# A helical minibinder against an SRPBCC family protein

The target was an SRPBCC family protein from Beijerinckiaceae: MAEEEAAAPTRSIVASVDIKDYPIEKIWRAITDSECIALWFMKNDLKPDFGHKFTLRARPIERWDGEFQCQVLDVEENQKISYTWKGGAKELKGFGHYIDTFAIWTITPNEDGSFKVTLTHEGFPVDEETDRCFAEMEKGSNSVLRTLAKMMPDFDEE

The starting design was an 86-residue minibinder: SEEEKKLIRMYELIAVKGIFIGNASENYIDKKADDPLAKELKKIKEKLDKLLDKIDKNKFKDLKLMKEYIEKYEEYSDKYEELLDQ

Modelled complex:
């Protein structure tokens, strides 16, 4: 067997938004239906089934086709979906663009009857060279969550 | 050089910003094509796409030109975000 390299420390992004006046089932659909996800996040072919492999499609750049490779890990209807999130430009790995991470999406009730949608995005490297990319990923994560909340009226009815 | 290192770092950040700006905004713009906000976003996105293409083709062959493209990209990216928050 090849010698396994010791695990490097990692850090996580935690981003959340509160969604008011919608039932949990509609919020769950917004974060698990591929057509809904495409409106606030990325084009994708996600299906909320354990082990399902899918892609998240970002804008291509030179030497990267724009695709993240993902695989669903956990699905708890109306509560939690998680998946691996791997990809980026390998030439920019030292700056943090190429990631090998995983995402955990949760919906939790608030006391006032609204729901909190949280993304916990784990597995980012801890070093100075990637600090600014990590901060920009955090900013972008919060931005898409605000977009999710803004676009709730625009998702298709059943 | 210090200037070149700064430009490389700025390029890296632009590539990261592109993860979140590009794909979802296209789908939003297409779905809401008649909406005045979507029309403004489309114009800015077209400028961002052209700048990204120029950045990728030039890379660091001409540092002065590269700096100009990166600075314009950041300017339009900020305008894009401001519009989304309206």

On the target, the site included a hydrophobic patch around Phe41, Met42 and Phe68, loops carrying Arg59 to Trp64, the region around Phe95, and a helical stretch from Glu129 to Asp154. The binder laid helices 1 and 2 across this surface, with helices 3 and 4 at the flanks. All structures and outcomes here were computed, and no binding was measured.

## The flanks and the hydrophobic patch

The first mutant had lysine in place of Asp56 and tyrosine in place of Asp85, and its predicted interface was worse than that of the starting design. Asp56, on helix 3, had lain against the target's like-charged Glu62, but lysine found no steady partner. Asp85, on helix 4, had grazed the target's Arg146 and Lys150, whereas tyrosine rested on Ser143. Removing an acid near those basic residues may have cost something.

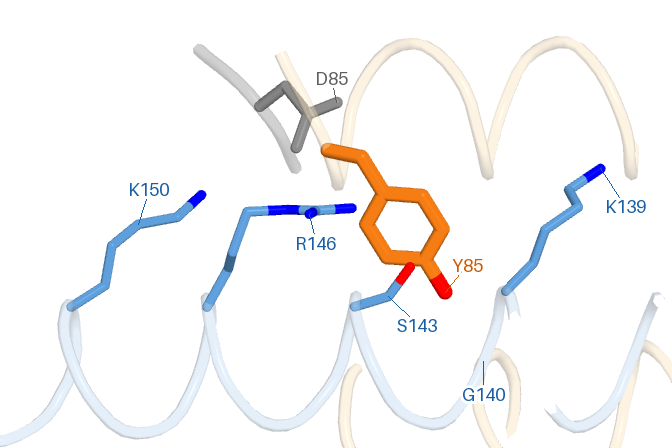
Tyrosine (orange) in place of Asp85 (gray), with the target's Ser143, Arg146 and Lys150 in blue. In every panel, a dashed line is a polar contact in that particular model; the text counts only contacts that most of the models share.

The mutant with alanine in place of Gly18 and histidine in place of Asp49 was predicted to lose affinity. Gly18, on helix 1, had only brushed the target's Arg59, while Asp49, on helix 3, had formed a salt bridge with it. The mutant could not be placed reliably, so a broken bridge and crowding by the new methyl group both remained possible causes.

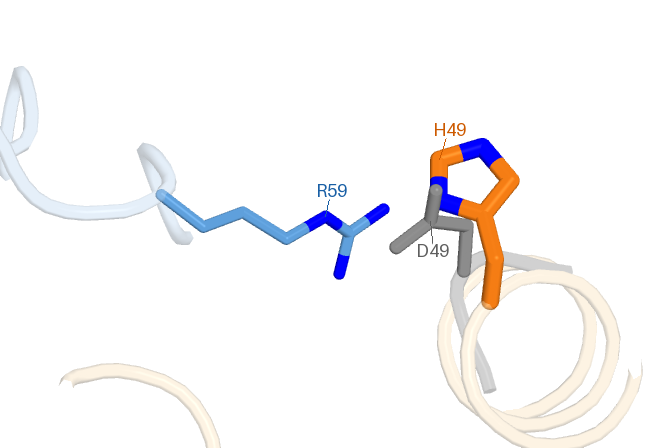
Histidine in place of Asp49, with the target's Arg59.

Swapping in glutamate in place of Lys59 left the binder about equally good in the prediction. This loop lysine had leaned on the target's Glu62, and glutamate made no lasting contact, which suggested that the pairing contributed little.

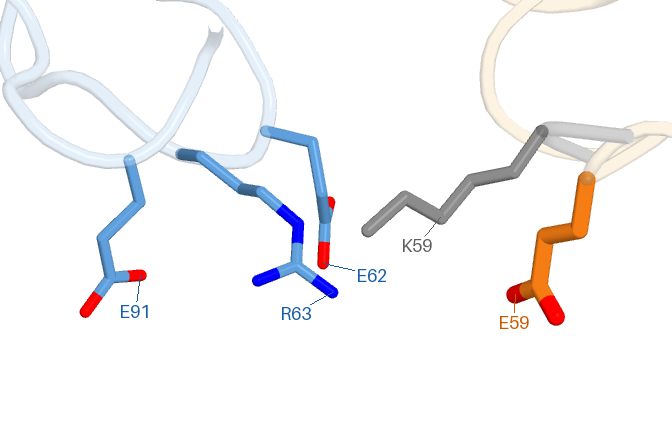
Glutamate in place of Lys59, with the target's Glu62, Arg63 and Glu91.

For predicted binding, tyrosine in place of Ile19 was a step backward. The helix 1 isoleucine had nestled against the target's Met42, Ala58 and Phe68. No dependable arrangement emerged with tyrosine, whose ring and hydroxyl were perhaps too bulky or too polar for that patch.

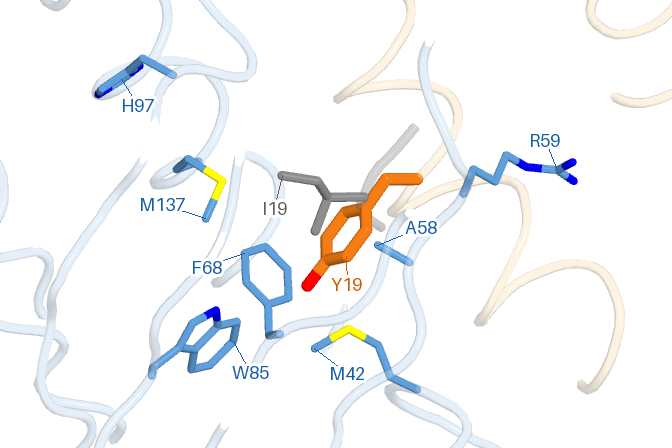
Tyrosine in place of Ile19, with the target's Met42, Ala58 and Phe68.

## Helix 1 and the acidic partners of the target's helices

With leucine in place of Glu12 and arginine in place of Lys17, the modelled interface was about equal to that of the running best, still the starting design. Glu12 had touched the target's Phe95 and hydrogen-bonded to its backbone; leucine traded that bond for packing against Leu92, Phe95 and His97. Arg17 kept the lysine's salt bridge to the target's Glu136, but lay near the like-charged Arg132 as well as Lys139. Gains and losses may have cancelled.

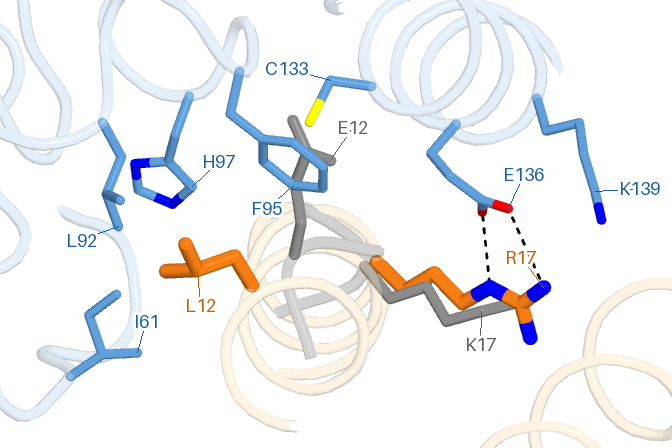
Leucine in place of Glu12 and arginine in place of Lys17, with the target's Leu92, Phe95, His97 and Glu136.

The mutant with isoleucine in place of Leu13 and glutamate in place of Asp34 was expected to gain affinity. Ile13 kept the leucine's contacts with the target's Arg132 and Cys133 and added Glu136, while loop position 34 had no steady partner either way. A better fit of the branched side chain was plausible, though neither swap was tested alone. Both were carried forward as the new running best.

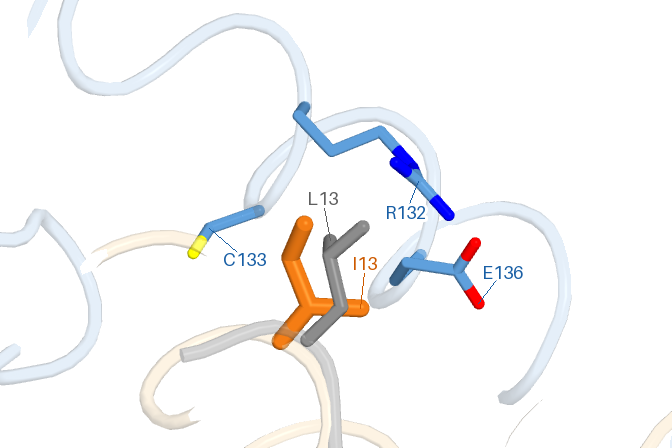
Isoleucine in place of Leu13, with the target's Arg132, Cys133 and Glu136.

Swapping in phenylalanine in place of both Lys32 and Asp85 gave a weaker predicted binder. In the running best, Lys32 on helix 2 formed a salt bridge with the target's Asp154, and Asp85 now formed one with Arg146. Phe32 lay against the target's Met151 and Asp154, and Phe85 against Ser143 and Arg146. Both bridges were gone, as was one from the binder's Asp78 to the target's Lys139, and the new packing apparently did not compensate.

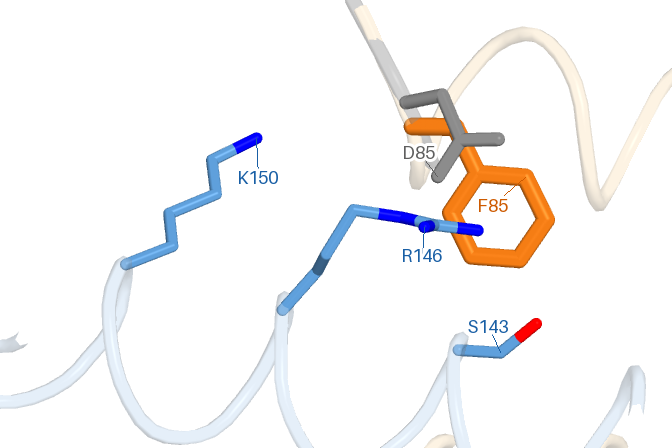
Phenylalanine in place of Asp85, with the target's Ser143, Arg146 and Lys150.

In terms of computed binding, alanine in place of Glu12 was a large improvement. Glutamate had by now been lying against the target's Phe95, Gly96, His97 and Cys133, with hydrogen bonds to the backbone of Gly96 and His97. Alanine touched just Leu92 and Phe95, but the binder's Lys5, Tyr11 and Asp53 gained contacts with the target's Phe95, Arg63 and Arg59, respectively. A small, uncharged side chain probably let the helix seat better. This mutant became the running best.

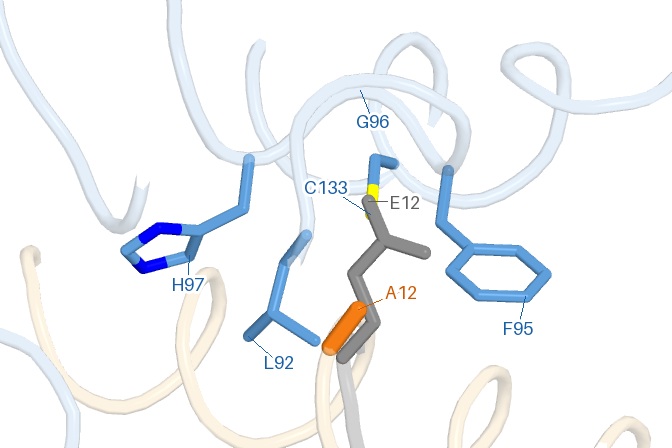
Alanine in place of Glu12, with the target's Leu92, Phe95, Gly96 and His97.

With methionine in place of Lys17 and valine in place of Ile21, the predicted interface was far worse than that of the running best. Methionine still lay against the target's Glu136 but could not form the salt bridge. Neither residue at position 21 made steady contact with the target, so the missing charge was the likelier cause.

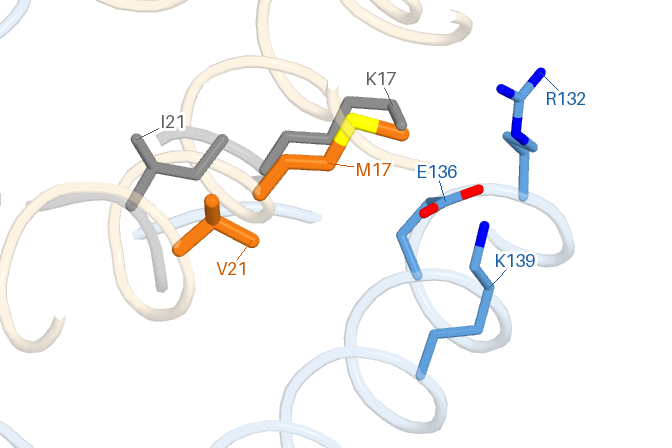
Methionine in place of Lys17 and valine in place of Ile21, with the target's Arg132, Glu136 and Lys139.

The mutant with leucine in place of Ile13 and methionine in place of Lys17 was predicted to lose a great deal of affinity. Leucine touched the target's Arg132 and Glu136 just as isoleucine had, but the bridge to Glu136 again disappeared. The binder's Lys5 and Tyr11 also let go of the target's Phe95 and Arg63. Two different pairings now cast suspicion on Met17.

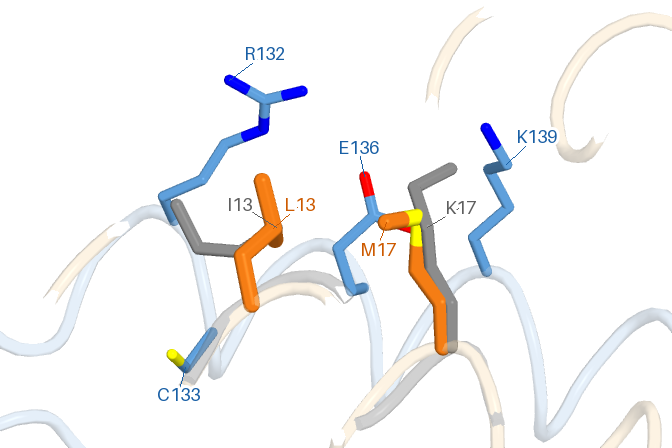
Leucine in place of Ile13 and methionine in place of Lys17, with the target's Arg132, Cys133 and Glu136.

Swapping in lysine in place of Arg9 and glutamate in place of Tyr11 left the binder weaker in the model. Lysine preserved the arginine's packing on the target's Phe95 and its salt bridge to Glu129. Tyrosine had spanned the target's Ile61, Arg63 and Leu92, whereas glutamate reached only Arg63. It formed a salt bridge there, but that probably did not repay the lost hydrophobic contact.

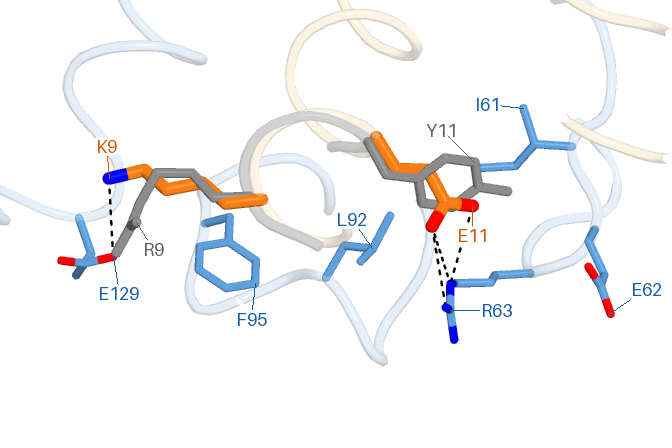
Lysine in place of Arg9 and glutamate in place of Tyr11, with the target's Ile61, Arg63, Leu92 and Glu129.

## Along helices 1 and 2

For predicted binding, valine in place of Ile19 together with leucine in place of Lys32 was neither a gain nor a loss. Valine kept the target's Met42, Ala58 and Phe68 and added Trp64, consistent with a patch that suits compact aliphatic side chains. Leu32 gave up the bridge to the target's Asp154 and found no replacement, so that bridge seemed dispensable, unless valine offset its loss.

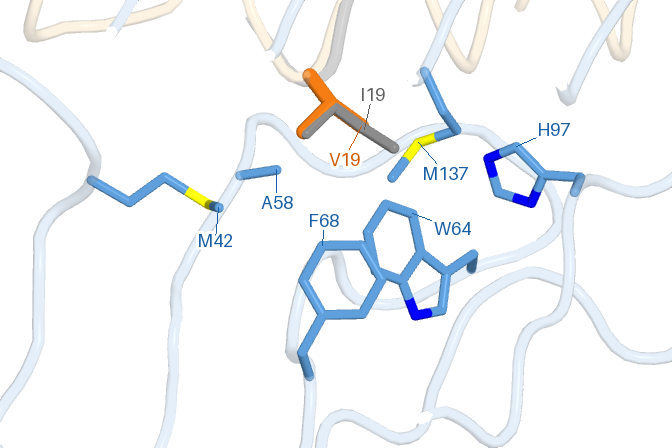
Valine in place of Ile19, with the target's Met42, Ala58, Trp64 and Phe68.

With phenylalanine in place of Ala24, the computed interface was about as good as that of the running best. The ring kept this helix 2 position against the target's Trp40 and Phe41 and reached Val144 too. There appeared to be room here, but no clear reward for filling it.

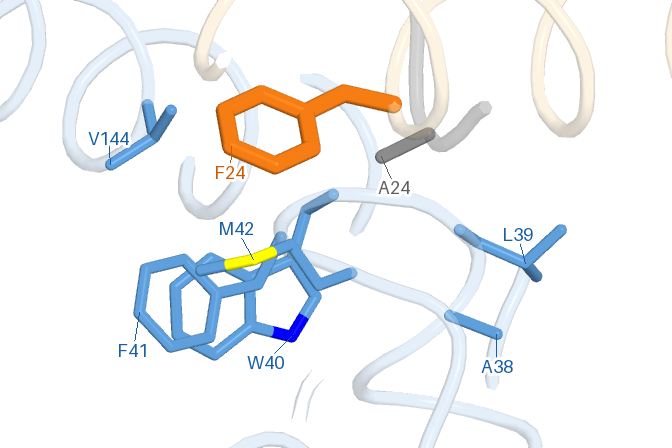
Phenylalanine in place of Ala24, with the target's Trp40, Phe41 and Val144.

The mutant with phenylalanine in place of Ala12 was expected to lose much affinity. The ring abandoned the alanine's contacts with the target's Leu92 and Phe95 and touched only His97. The binder's Tyr11 also lost the target's Arg63 and Leu92, and its Val16 lost His97. The bulk probably disturbed the seating of helix 1, in keeping with the advantage of alanine over glutamate.

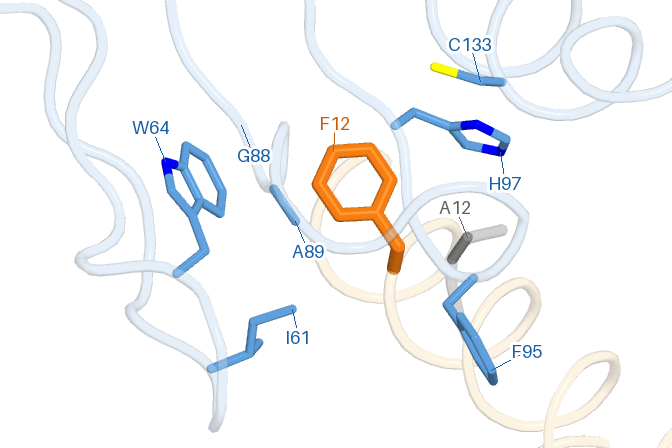
Phenylalanine in place of Ala12, with the target's Ile61, Trp64, Phe95 and His97.

Swapping in leucine in place of Tyr28 left predicted binding about as strong. The helix 2 tyrosine had rested on the target's Thr147 and Met151, while leucine held no steady contact. The bridge from the binder's Lys32 to the target's Asp154 went too, although the binder's Asn27 gained a hydrogen bond to the backbone of the target's Leu39. This end of the helix seemed forgiving.

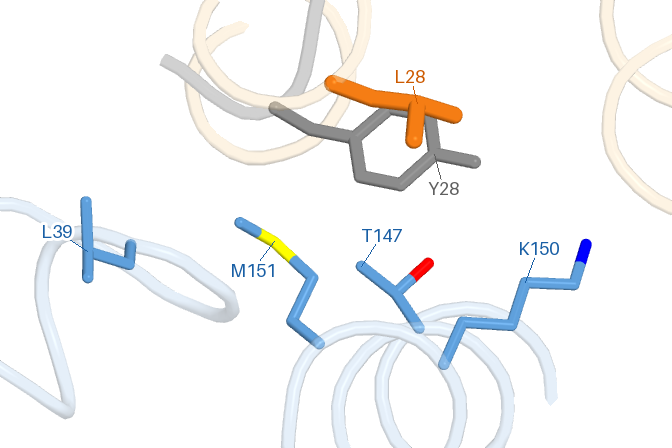
Leucine in place of Tyr28, with the target's Leu39, Thr147 and Met151.

In terms of modelled binding, leucine in place of Lys17 with glutamine in place of Asn23 was a long step backward. Leucine touched the target's Glu136 without a salt bridge, and the binder's Glu81 lost its bridge to the target's Lys139. Asn23 had lain against the target's Lys43; glutamine instead met Ala58 and hydrogen-bonded to the backbone of Arg57. Its effect could not be separated, but every mutant without a positive charge at position 17 had fared far worse.

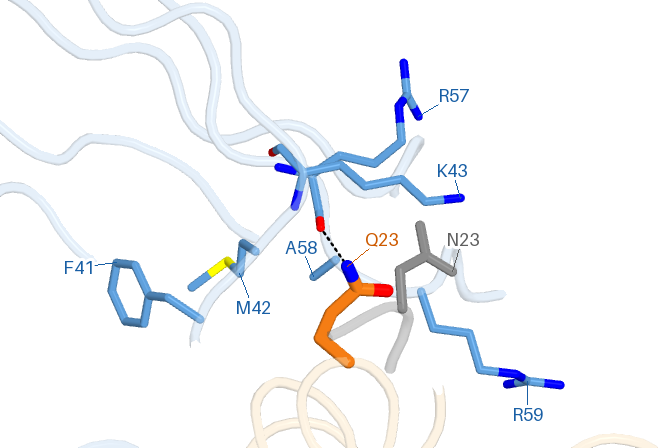
Glutamine in place of Asn23, with the target's Lys43, Arg57 and Ala58.

## What this target wants

The best design overall carried alanine in place of Glu12, isoleucine in place of Leu13 and glutamate in place of Asp34. Its interface was confidently modelled, and its predicted binding was far better than that of the start.

Its sequence was: SEEEKKLIRMYAIIAVKGIFIGNASENYIDKKAEDPLAKELKKIKEKLDKLLDKIDKNKFKDLKLMKEYIEKYEEYSDKYEELLDQ

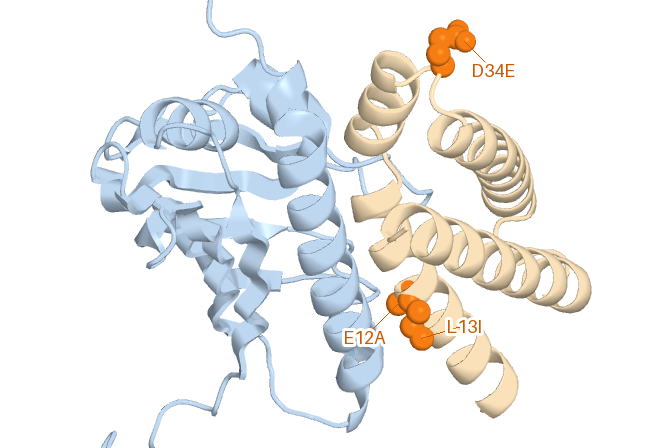
The final complex, with the target in pale blue, the binder in pale orange and the side chains that differ from the start as orange spheres.

The predictions favored an interface carried by helix 1. Binder position 12 did best small and uncharged, beside the target's Leu92 and Phe95. Position 19 suited isoleucine or valine against the target's Met42, Ala58 and Phe68, with the binder's untested Val16 and Phe20 packing nearby on the target's Met137. Evidence from paired swaps also favored lysine or arginine at 17 facing the target's Glu136, tyrosine at 11 and, tentatively, isoleucine at 13.

At the flanks, the predictions leaned toward keeping the binder's Asp49 and Asp85 opposite the target's Arg59 and Arg146, though neither was changed alone. Binder positions 24, 28 and 59 tolerated the swaps tried. The choices to avoid were phenylalanine at 12, tyrosine at 19 and, by inference, an uncharged side chain at 17.